The target was a transcriptional regulator of the PadR family from Holdemania, possibly a single domain of that protein. The site on it combined helices, strands and loops, and the binder was an antibody Fv made of VH and VL chains.

Target sequence: MNYDKGLIAGSSALLVLSLLKEQERYGYELIKTLKDRSNDAFDFKEGTLYPILHKMENEGWIRSENKTVNGRTRRYYAITARGVKQLEVQQEQWSHFSSAVNQVLSFQGSGS

Starting design: VH: QVQLQESGPGLVKPSQTLSLTCSFSGFSMSTGGIVVGWIRQPSGKGLEWLAYIKSDDDKEYNPSLKSRLTISKDTSKNQVSLKITSVTAADTAVYFCARRVNYFFAYWGQGTLVTVSS VL: DIQMTQSTSSLSASVGDRVTITCRASQRVDDYLAWYQQKPGKAVKLLIYYAEFLQSGVPSRFSGSGSGTDYTLTISSLQQEDFATYFCQQAKSLPYTFGQGTKLEIK

Computed backbone of the complex, before any changes:
């Protein structure tokens, strides 16, 4: 199922920050984890995810470093202190937004 | 729920190899990005970080002890192990394993005392 | 190596007091700093991460502040169960290093 790009774009920072709060991850891990936990609803491609990560790094919400393990170099991302604060803001915004939407949808026993 | 528990020999003679095992539940090393480390505390003293291992087998050691330390994992058993060779009385300590989350050790075991004595 | 110094090794305070524990790094740690609580016979508990954020399950009377090289843990209204040793830890660079600890005695 493909969601509207506006819905996906509006939630992408929230989703990435949530996963990075759990642990540092590299880009493929982010793609795989988003897909697995959403039952394939969030199927980001590298060309979509990496520009998002770049913007978030420019905002100071995440940082990256290269690590070489067993001859492979990977770019790991980790949440920063600013990123933790931003995650709290976005979680609260999502909670309020989703509650407001649901109140409209269920008002007066709305039938559909 | 994340839980870690250390096990070790209790008593080890000088010059021998100390082997420690951390058994954990509530997460698996088959998951990417997991980091488990070892920290020790000599009696009446502060905490000293020893090593960590990541789920992709990335390892780091405290340089002051690196020549004597080996960290390894057994993903199927949910275990991480630490070996310290050529022990002396200075290695007497409580040994903790802990899961690191974004640079900080968020979950700790209760520790196991190891005494190095003749 | 970054050295972490807790200038006070022991503090005595009464229930209800506001307590401040300080930690100084030999180099900037840029908020890569945590506070831990250790009680005898118990697992070490993470209290504060990234200098200021409260770990889940930690009472709100605990708070962290500071920047650069100077950091502070504050307990706003001391409780009987807060008797413990408190450590700071830097995570800016390897090896990870801890302060020597501040033992808080309730009296």
């Amino acid at each position: 199922m493909n969601y509207d790009k506006g819905l996906i774009a509006g939630s992408s920072a929230l989703l990435v920050l949530s996963l990075l709060k759990e642990q540092e991850r590299y880009g493929y891990e982010l793609i795989k984890t988003l897909k697995d936990r959403s039952n394939d609803a969030f199927d980001f491609k590298e060309g979509t995810l990496y520009p998002i990560l770049h913007k978030m790094e420019n905002e100071g919400w995440i940082r990256s470093e290269n690590k070489t393990v067993n001859g492979r170099t990977r770019r790991y991302y980790a949440i920063t202190a600013r990123g933790v604060k931003q995650l709290e803001v976005q979680q609260e915004q999502w909670s309020h937004f989703s509650s407001a939407v649901n109140q409209v949808l269920s008002f007066q026993g709305s039938g559909s | 729920q994340v839980q870690l528990q250390e096990s070790g020999p209790g008593l080890v003679k000088p010059s021998q190899t100390l082997s420690l095992t951390c058994s954990f539940s509530g997460f698996s090393m088959s998951t990417g990005g997991i980091v488990v480390g070892w920290i020790r505390q000599p009696s009446g003293k502060g905490l000293e970080w020893l090593a960590y291992i990541k789920s992709d087998d990335d390892k780091e050691y405290n340089p002051s002890l690196k020549s004597r330390l080996t960290i390894s994992k057994d993903t199927s058993k949910n275990q991480v192990s630490l070996k310290i060779t050529s022990v002396t009385a200075a290695d007497t300590a409580v040994y903790f394993c802990a899961r690191r989350v974004n640079y900080f050790f968020a979950y700790w075991g209760q520790g196991t005392l190891v005494t190095v004595s003749s | 190596d970054i050295q972490m110094t807790q200038s006070t090794s022991s503090l005595s305070a009464s229930v209800g007091d506001r307590v401040t524990i300080t930690c100084r790094a030999s180099q900037r740690v840029d908020d890569y700093l945590a506070w831990y609580q250790q009680k005898p016979g118990k697992a070490v508990k993470l209290l504060i991460y990234y200098a200021e954020f409260l770990q889940s399950g930690v009472p709100s009377r605990f708070s962290g502040s500071g920047s650069g090289t100077d950091y502070t843990l504050t307990i706003s209204s001391l409780q009987q169960e807060d008797f413990a040793t408190y450590f700071c830890q830097q995570a800016k660079s390897l090896p990870y290093t801890f302060g020597q600890g501040t033992k808080l005695e309730i009296k």

Residues were numbered sequentially along each chain, not by an antibody convention, and those without a VH or VL label belong to the target. The site included the polar end of a helix and the adjoining loop (Leu20 to Tyr26), and a strand surface bearing Arg63, Lys67, Val69, Arg74 and Tyr76. A further stretch, from Ala78 to Lys85, ran from a strand into a helix. In the starting model, VH engaged mainly the first two regions and VL mainly the third.

All structures were computed, and every statement about binding is a prediction drawn from scoring a modeled interface, not a measurement. At each step, a substitution was made in the running best and compared with it.

The first step, VH R100H in CDR-H3, gave a far poorer predicted binder. VH Arg100 had formed a salt bridge with Glu24 in the target loop, whereas the histidine variant could not be placed reliably. Histidine is shorter than arginine and mostly uncharged at neutral pH, so it probably lacked both the reach and the charge for this pairing.

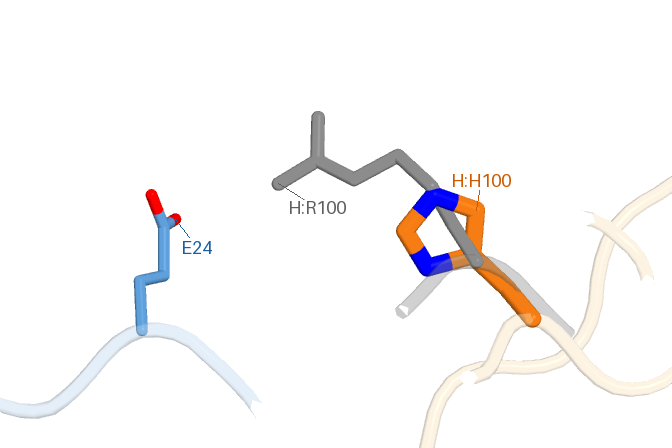
VH R100H is shown beside Glu24, with the old side chain in gray, the new one in orange and the target in blue. Here and below, any dashes link polar atoms that lie close in one sampled model; the text counts only contacts that most of the models share.

With VH N102Q, also in CDR-H3, predicted affinity was much lower. VH Asn102 had hydrogen-bonded to the backbone of Leu20 and Lys21 while resting against Ile79. No trustworthy arrangement emerged for the variant. Glutamine keeps the amide but adds a methylene, which suggested that these backbone partners needed the amide at a particular distance.

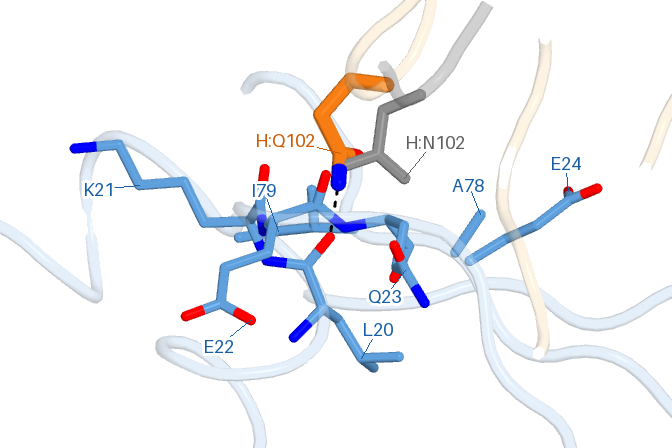
VH N102Q is shown with target residues Leu20 to Glu24, Ala78 and Ile79.

VL Y50A, in CDR-L2, was computed to be strongly unfavorable. VL Tyr50 had lain against Thr80 and Ala81 and made a hydrogen bond to the backbone of Ile79. The variant's binding mode was uncertain, but alanine has neither a ring to cover that surface nor a hydroxyl, a likely reason for the decline.

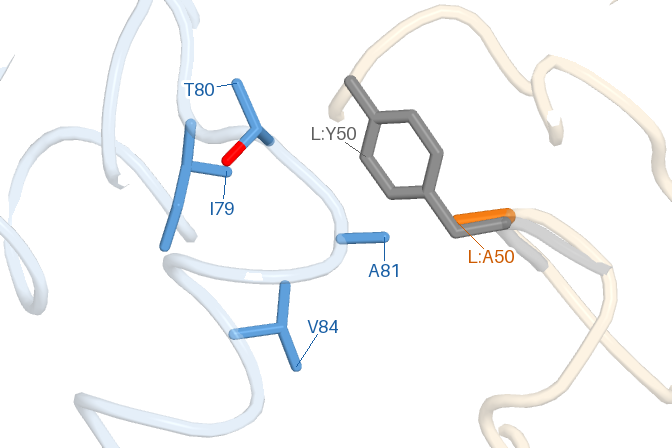
VL Y50A is overlaid on the earlier pose, near Ile79, Thr80, Ala81 and Val84.

The VH N102R variant was expected to be a much weaker binder. Its model was too uncertain to show what replaced the asparagine's bonds to Leu20 and Lys21. Arginine, like glutamine, is longer than asparagine, so both results were consistent with a position that needed a compact polar group close to the target backbone.

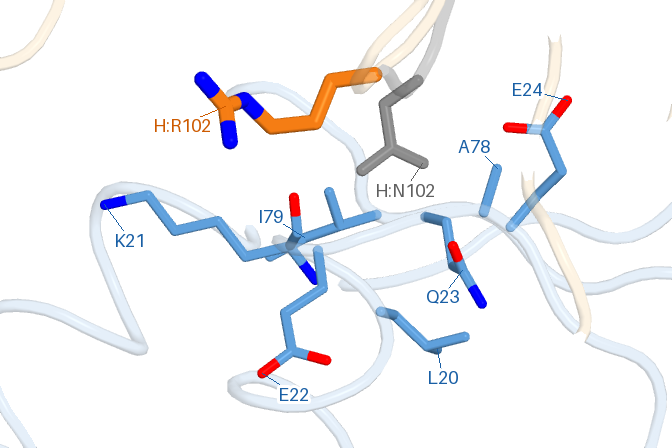
VH N102R is placed on the earlier pose, among Leu20 to Glu24, Ala78 and Ile79.

VL F53L, in CDR-L2, was inferior by the score. VL Phe53 had covered Ala81, Val84 and Lys85 along one face of a helix, and the leucine's contacts could not be established. Since leucine is also hydrophobic, the broad, flat shape of the ring may have been what suited this surface.

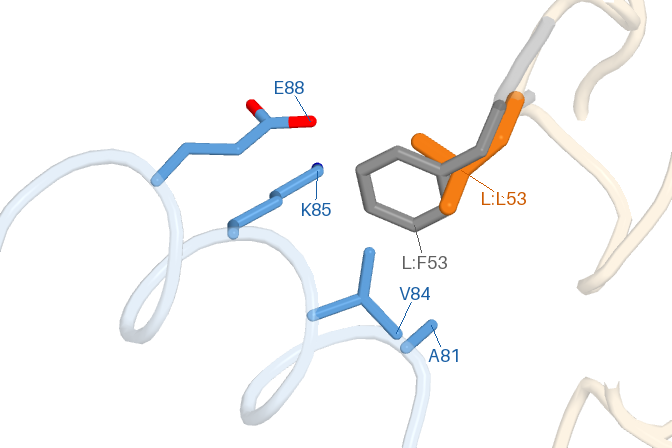
VL F53L faces the helix residues Ala81, Val84, Lys85 and Glu88.

Predicted affinity was far lower for VL Y50R, and the starting design remained the running best. The tyrosine's contacts with Ile79, Thr80 and Ala81 had no dependable counterpart, as the variant's placement was unresolved. Taken with the alanine result, this suggested that size and hydrogen-bonding capacity could not stand in for an uncharged aromatic ring.

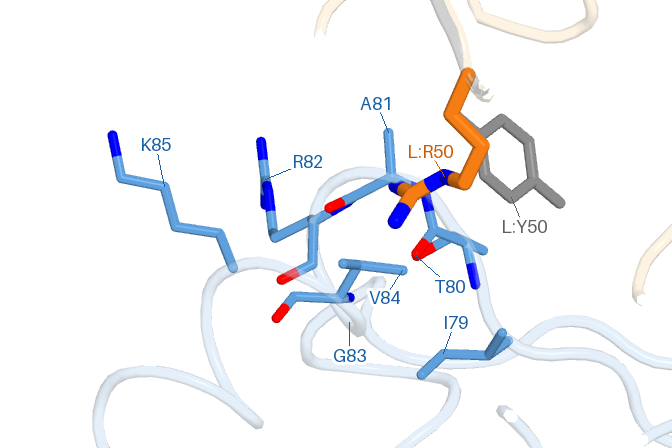
VL Y50R is superimposed on the earlier pose, alongside Ile79 to Lys85.

VH D58Y, in CDR-H2, produced a better predicted binder, which became the running best. VH Asp58 had formed a salt bridge with Lys67 and touched Val69, whereas the tyrosine lay against both. Its ring plausibly covered the valine and the aliphatic part of the lysine well enough to outweigh the lost charge pair. Elsewhere, VH Asn102 exchanged its backbone partner Lys21 for Ile79, and VH Lys54 lost a salt bridge with Glu24.

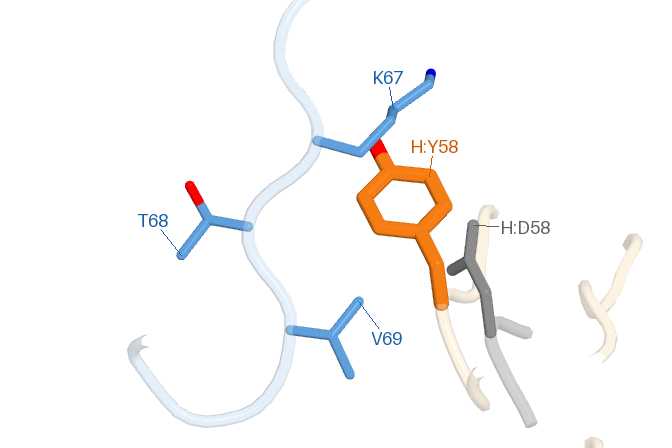
VH D58Y is shown against the strand residues Lys67, Thr68 and Val69.

On this background, VH R100Y was far inferior by the score. It removed the arginine that paired with Glu24, and no reliable complex was obtained. Neither tyrosine nor histidine offers a long, positively charged side chain, which strengthened the inference that this salt bridge anchored CDR-H3.

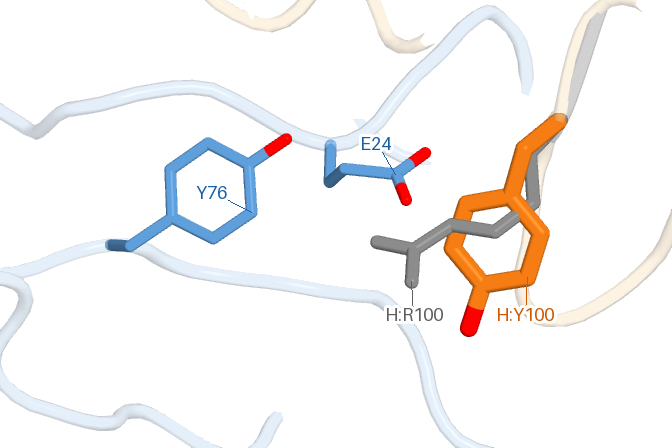
VH R100Y is overlaid on the earlier pose, with Glu24 and Tyr76.

VH V101L, in CDR-H3, was computed to be unfavorable. The valine had only grazed Lys21 to Glu24, and the leucine brushed Glu22 alone. In CDR-H2, VH Asp56 lost its hydrogen bond and packing with Tyr26, and VH Lys54 lost its packing with Tyr76. The cost may therefore have been indirect, arising from a change in how the neighboring loops sat on the target.

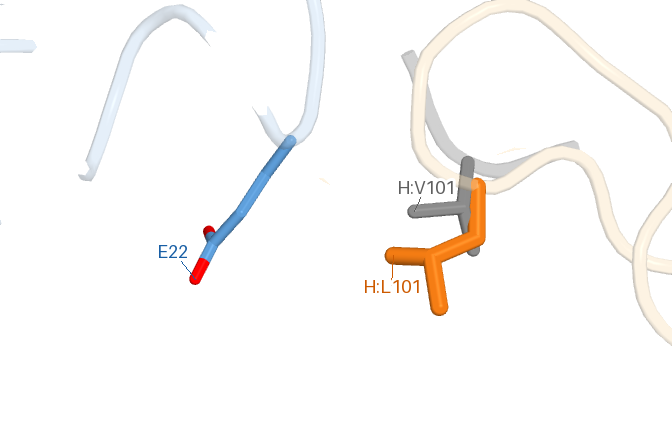
VH V101L appears near Glu22, with the old binder laid onto the new pose.

The next step, VH G32I in CDR-H1, yielded a poorer predicted binder. The glycine backbone had hydrogen-bonded to Gln23 and Glu29. Isoleucine kept only the Gln23 bond and added packing against Tyr26 and Tyr76. Meanwhile, VH Lys54 lost its own packing with Tyr76, and VH Asn102 regained its bond to the Lys21 backbone. The added bulk perhaps disturbed the close approach that glycine allowed.

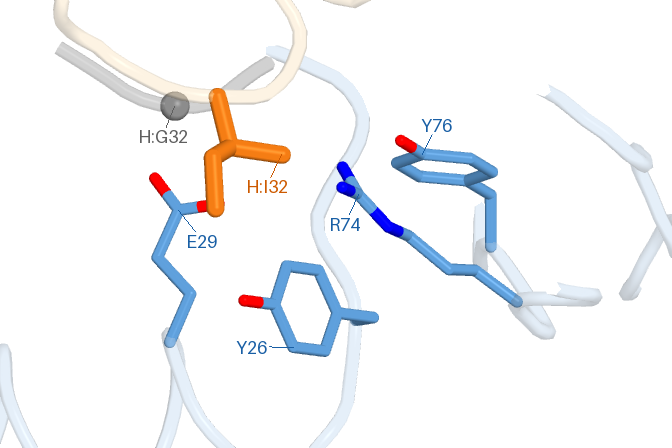
VH G32I is shown with Tyr26, Glu29, Arg74 and Tyr76.

With VH V101I, predicted affinity was higher, and the substitution was carried forward. Like valine, isoleucine made only glancing contact, here with Lys21, Glu22 and Gln23. Packing between VH Asp56 and Tyr26 disappeared, as did the bond from VH Asn102 to Ile79 and a salt bridge between VL Glu52 and Lys85. The contacts thus did not explain the gain. One possibility was that isoleucine added volume while keeping the beta-branching of valine, which leucine lacks, and so supported the shape of the loop.

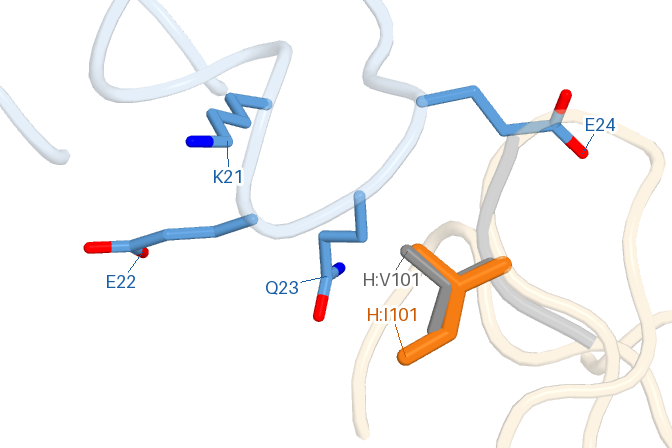
VH V101I lies beside Lys21, Glu22, Gln23 and Glu24.

VH K59I, in CDR-H2, left predicted affinity essentially unchanged and was not retained. Neither lysine nor isoleucine made persistent contact with the target, which was consistent with a position indifferent to the loss of charge.

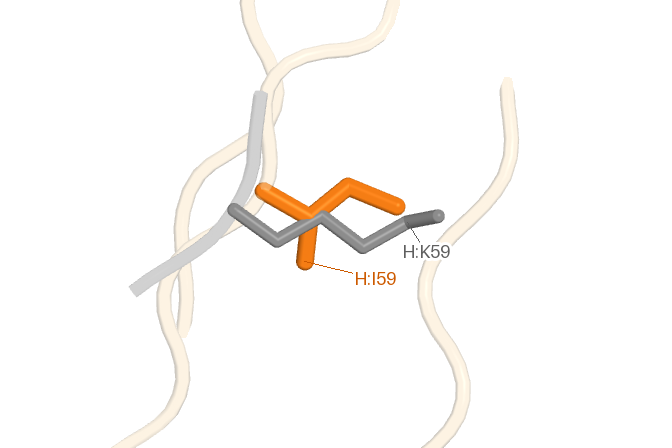
VH K59I is shown with no target residue near enough to be drawn.

VH Y103F, in CDR-H3, was about equal by the score, so the tyrosine stayed. Both rings rested against Arg63 and Ala78. The aromatic surface therefore appeared to do the work, with little owed to the hydroxyl.

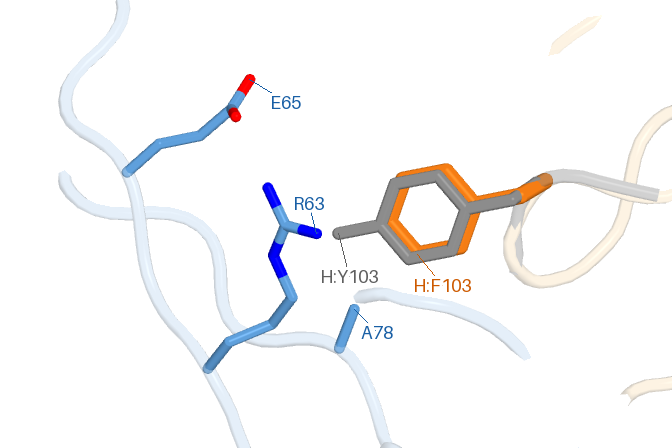
VH Y103F is shown with Arg63, Glu65 and Ala78.

The CDR-H2 variant VH D57V was expected to be a weaker binder. The aspartate had merely skimmed Val69, and valine made similarly faint contact with Val69 and Asn70. These contacts offered no clear explanation, although aspartate often suits tight turns better than valine does.

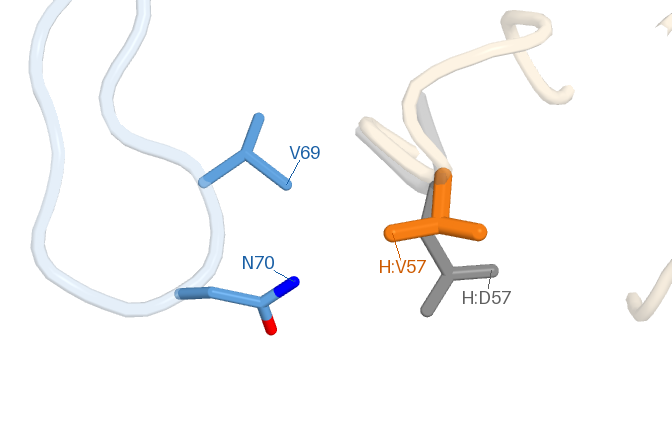
VH D57V sits near Val69 and Asn70.

VH K54D, in the same loop, was computed to be favorable and became the running best. In the preceding model, VH Lys54 had again paired with Glu24 and leaned on Tyr76, but it lay close to the like charge of Lys67. Aspartate gave up those contacts and formed a salt bridge with Lys67, probably turning a repulsion into an attraction. Salt bridges also appeared from VH Asp56 to Arg74 and from VL Glu52 to Lys85, although VH Arg100 now lay near the positive Lys67.

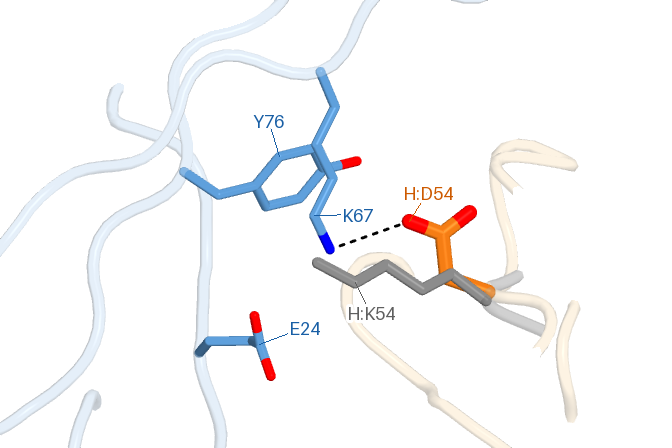
VH K54D is shown with Glu24, Lys67 and Tyr76.

The best design overall carried VH D58Y, V101I and K54D, with VL unchanged. It was a far better predicted binder than the starting design, and its interface was modeled with confidence.

Final design: VH: QVQLQESGPGLVKPSQTLSLTCSFSGFSMSTGGIVVGWIRQPSGKGLEWLAYIDSDDYKEYNPSLKSRLTISKDTSKNQVSLKITSVTAADTAVYFCARRINYFFAYWGQGTLVTVSS VL: DIQMTQSTSSLSASVGDRVTITCRASQRVDDYLAWYQQKPGKAVKLLIYYAEFLQSGVPSRFSGSGSGTDYTLTISSLQQEDFATYFCQQAKSLPYTFGQGTKLEIK

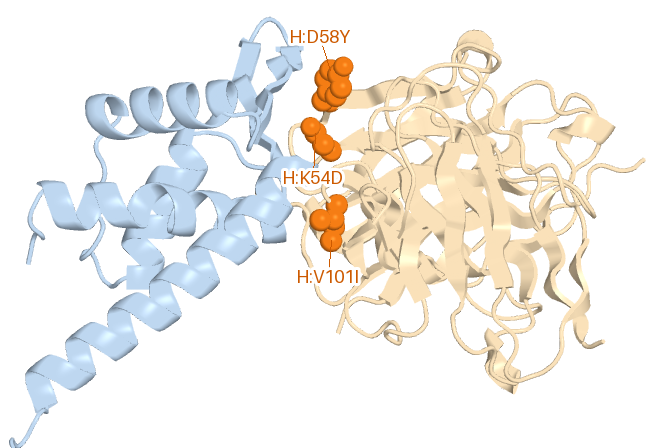
The final complex is shown with the target in pale blue, the binder in pale orange and the side chains that differ from the start as orange spheres.

Taken together, the predictions favored a binder anchored by a long cation at VH 100 for Glu24, a short amide at VH 102 for the backbone around Leu20, and a tyrosine at VL 50 for Ile79 to Ala81. Aromatic rings also suited VL 53 on the helix face, VH 58 over Lys67 and Val69, and VH 103 against Arg63 and Ala78, where the hydroxyl was dispensable. Aspartates at VH 54 and VH 56 complemented the basic Lys67 and Arg74, and isoleucine was preferred at VH 101.

The predictions disfavored replacing the anchors, even with chemically similar residues, and placing lysine at VH 54 beside Lys67. They also weighed against leucine at VH 101 or VL 53, and against branched hydrophobic replacements for VH Gly32 or VH Asp57. In these models, the target rewarded side chains matched to the local charge and shape, and added contact alone was not enough.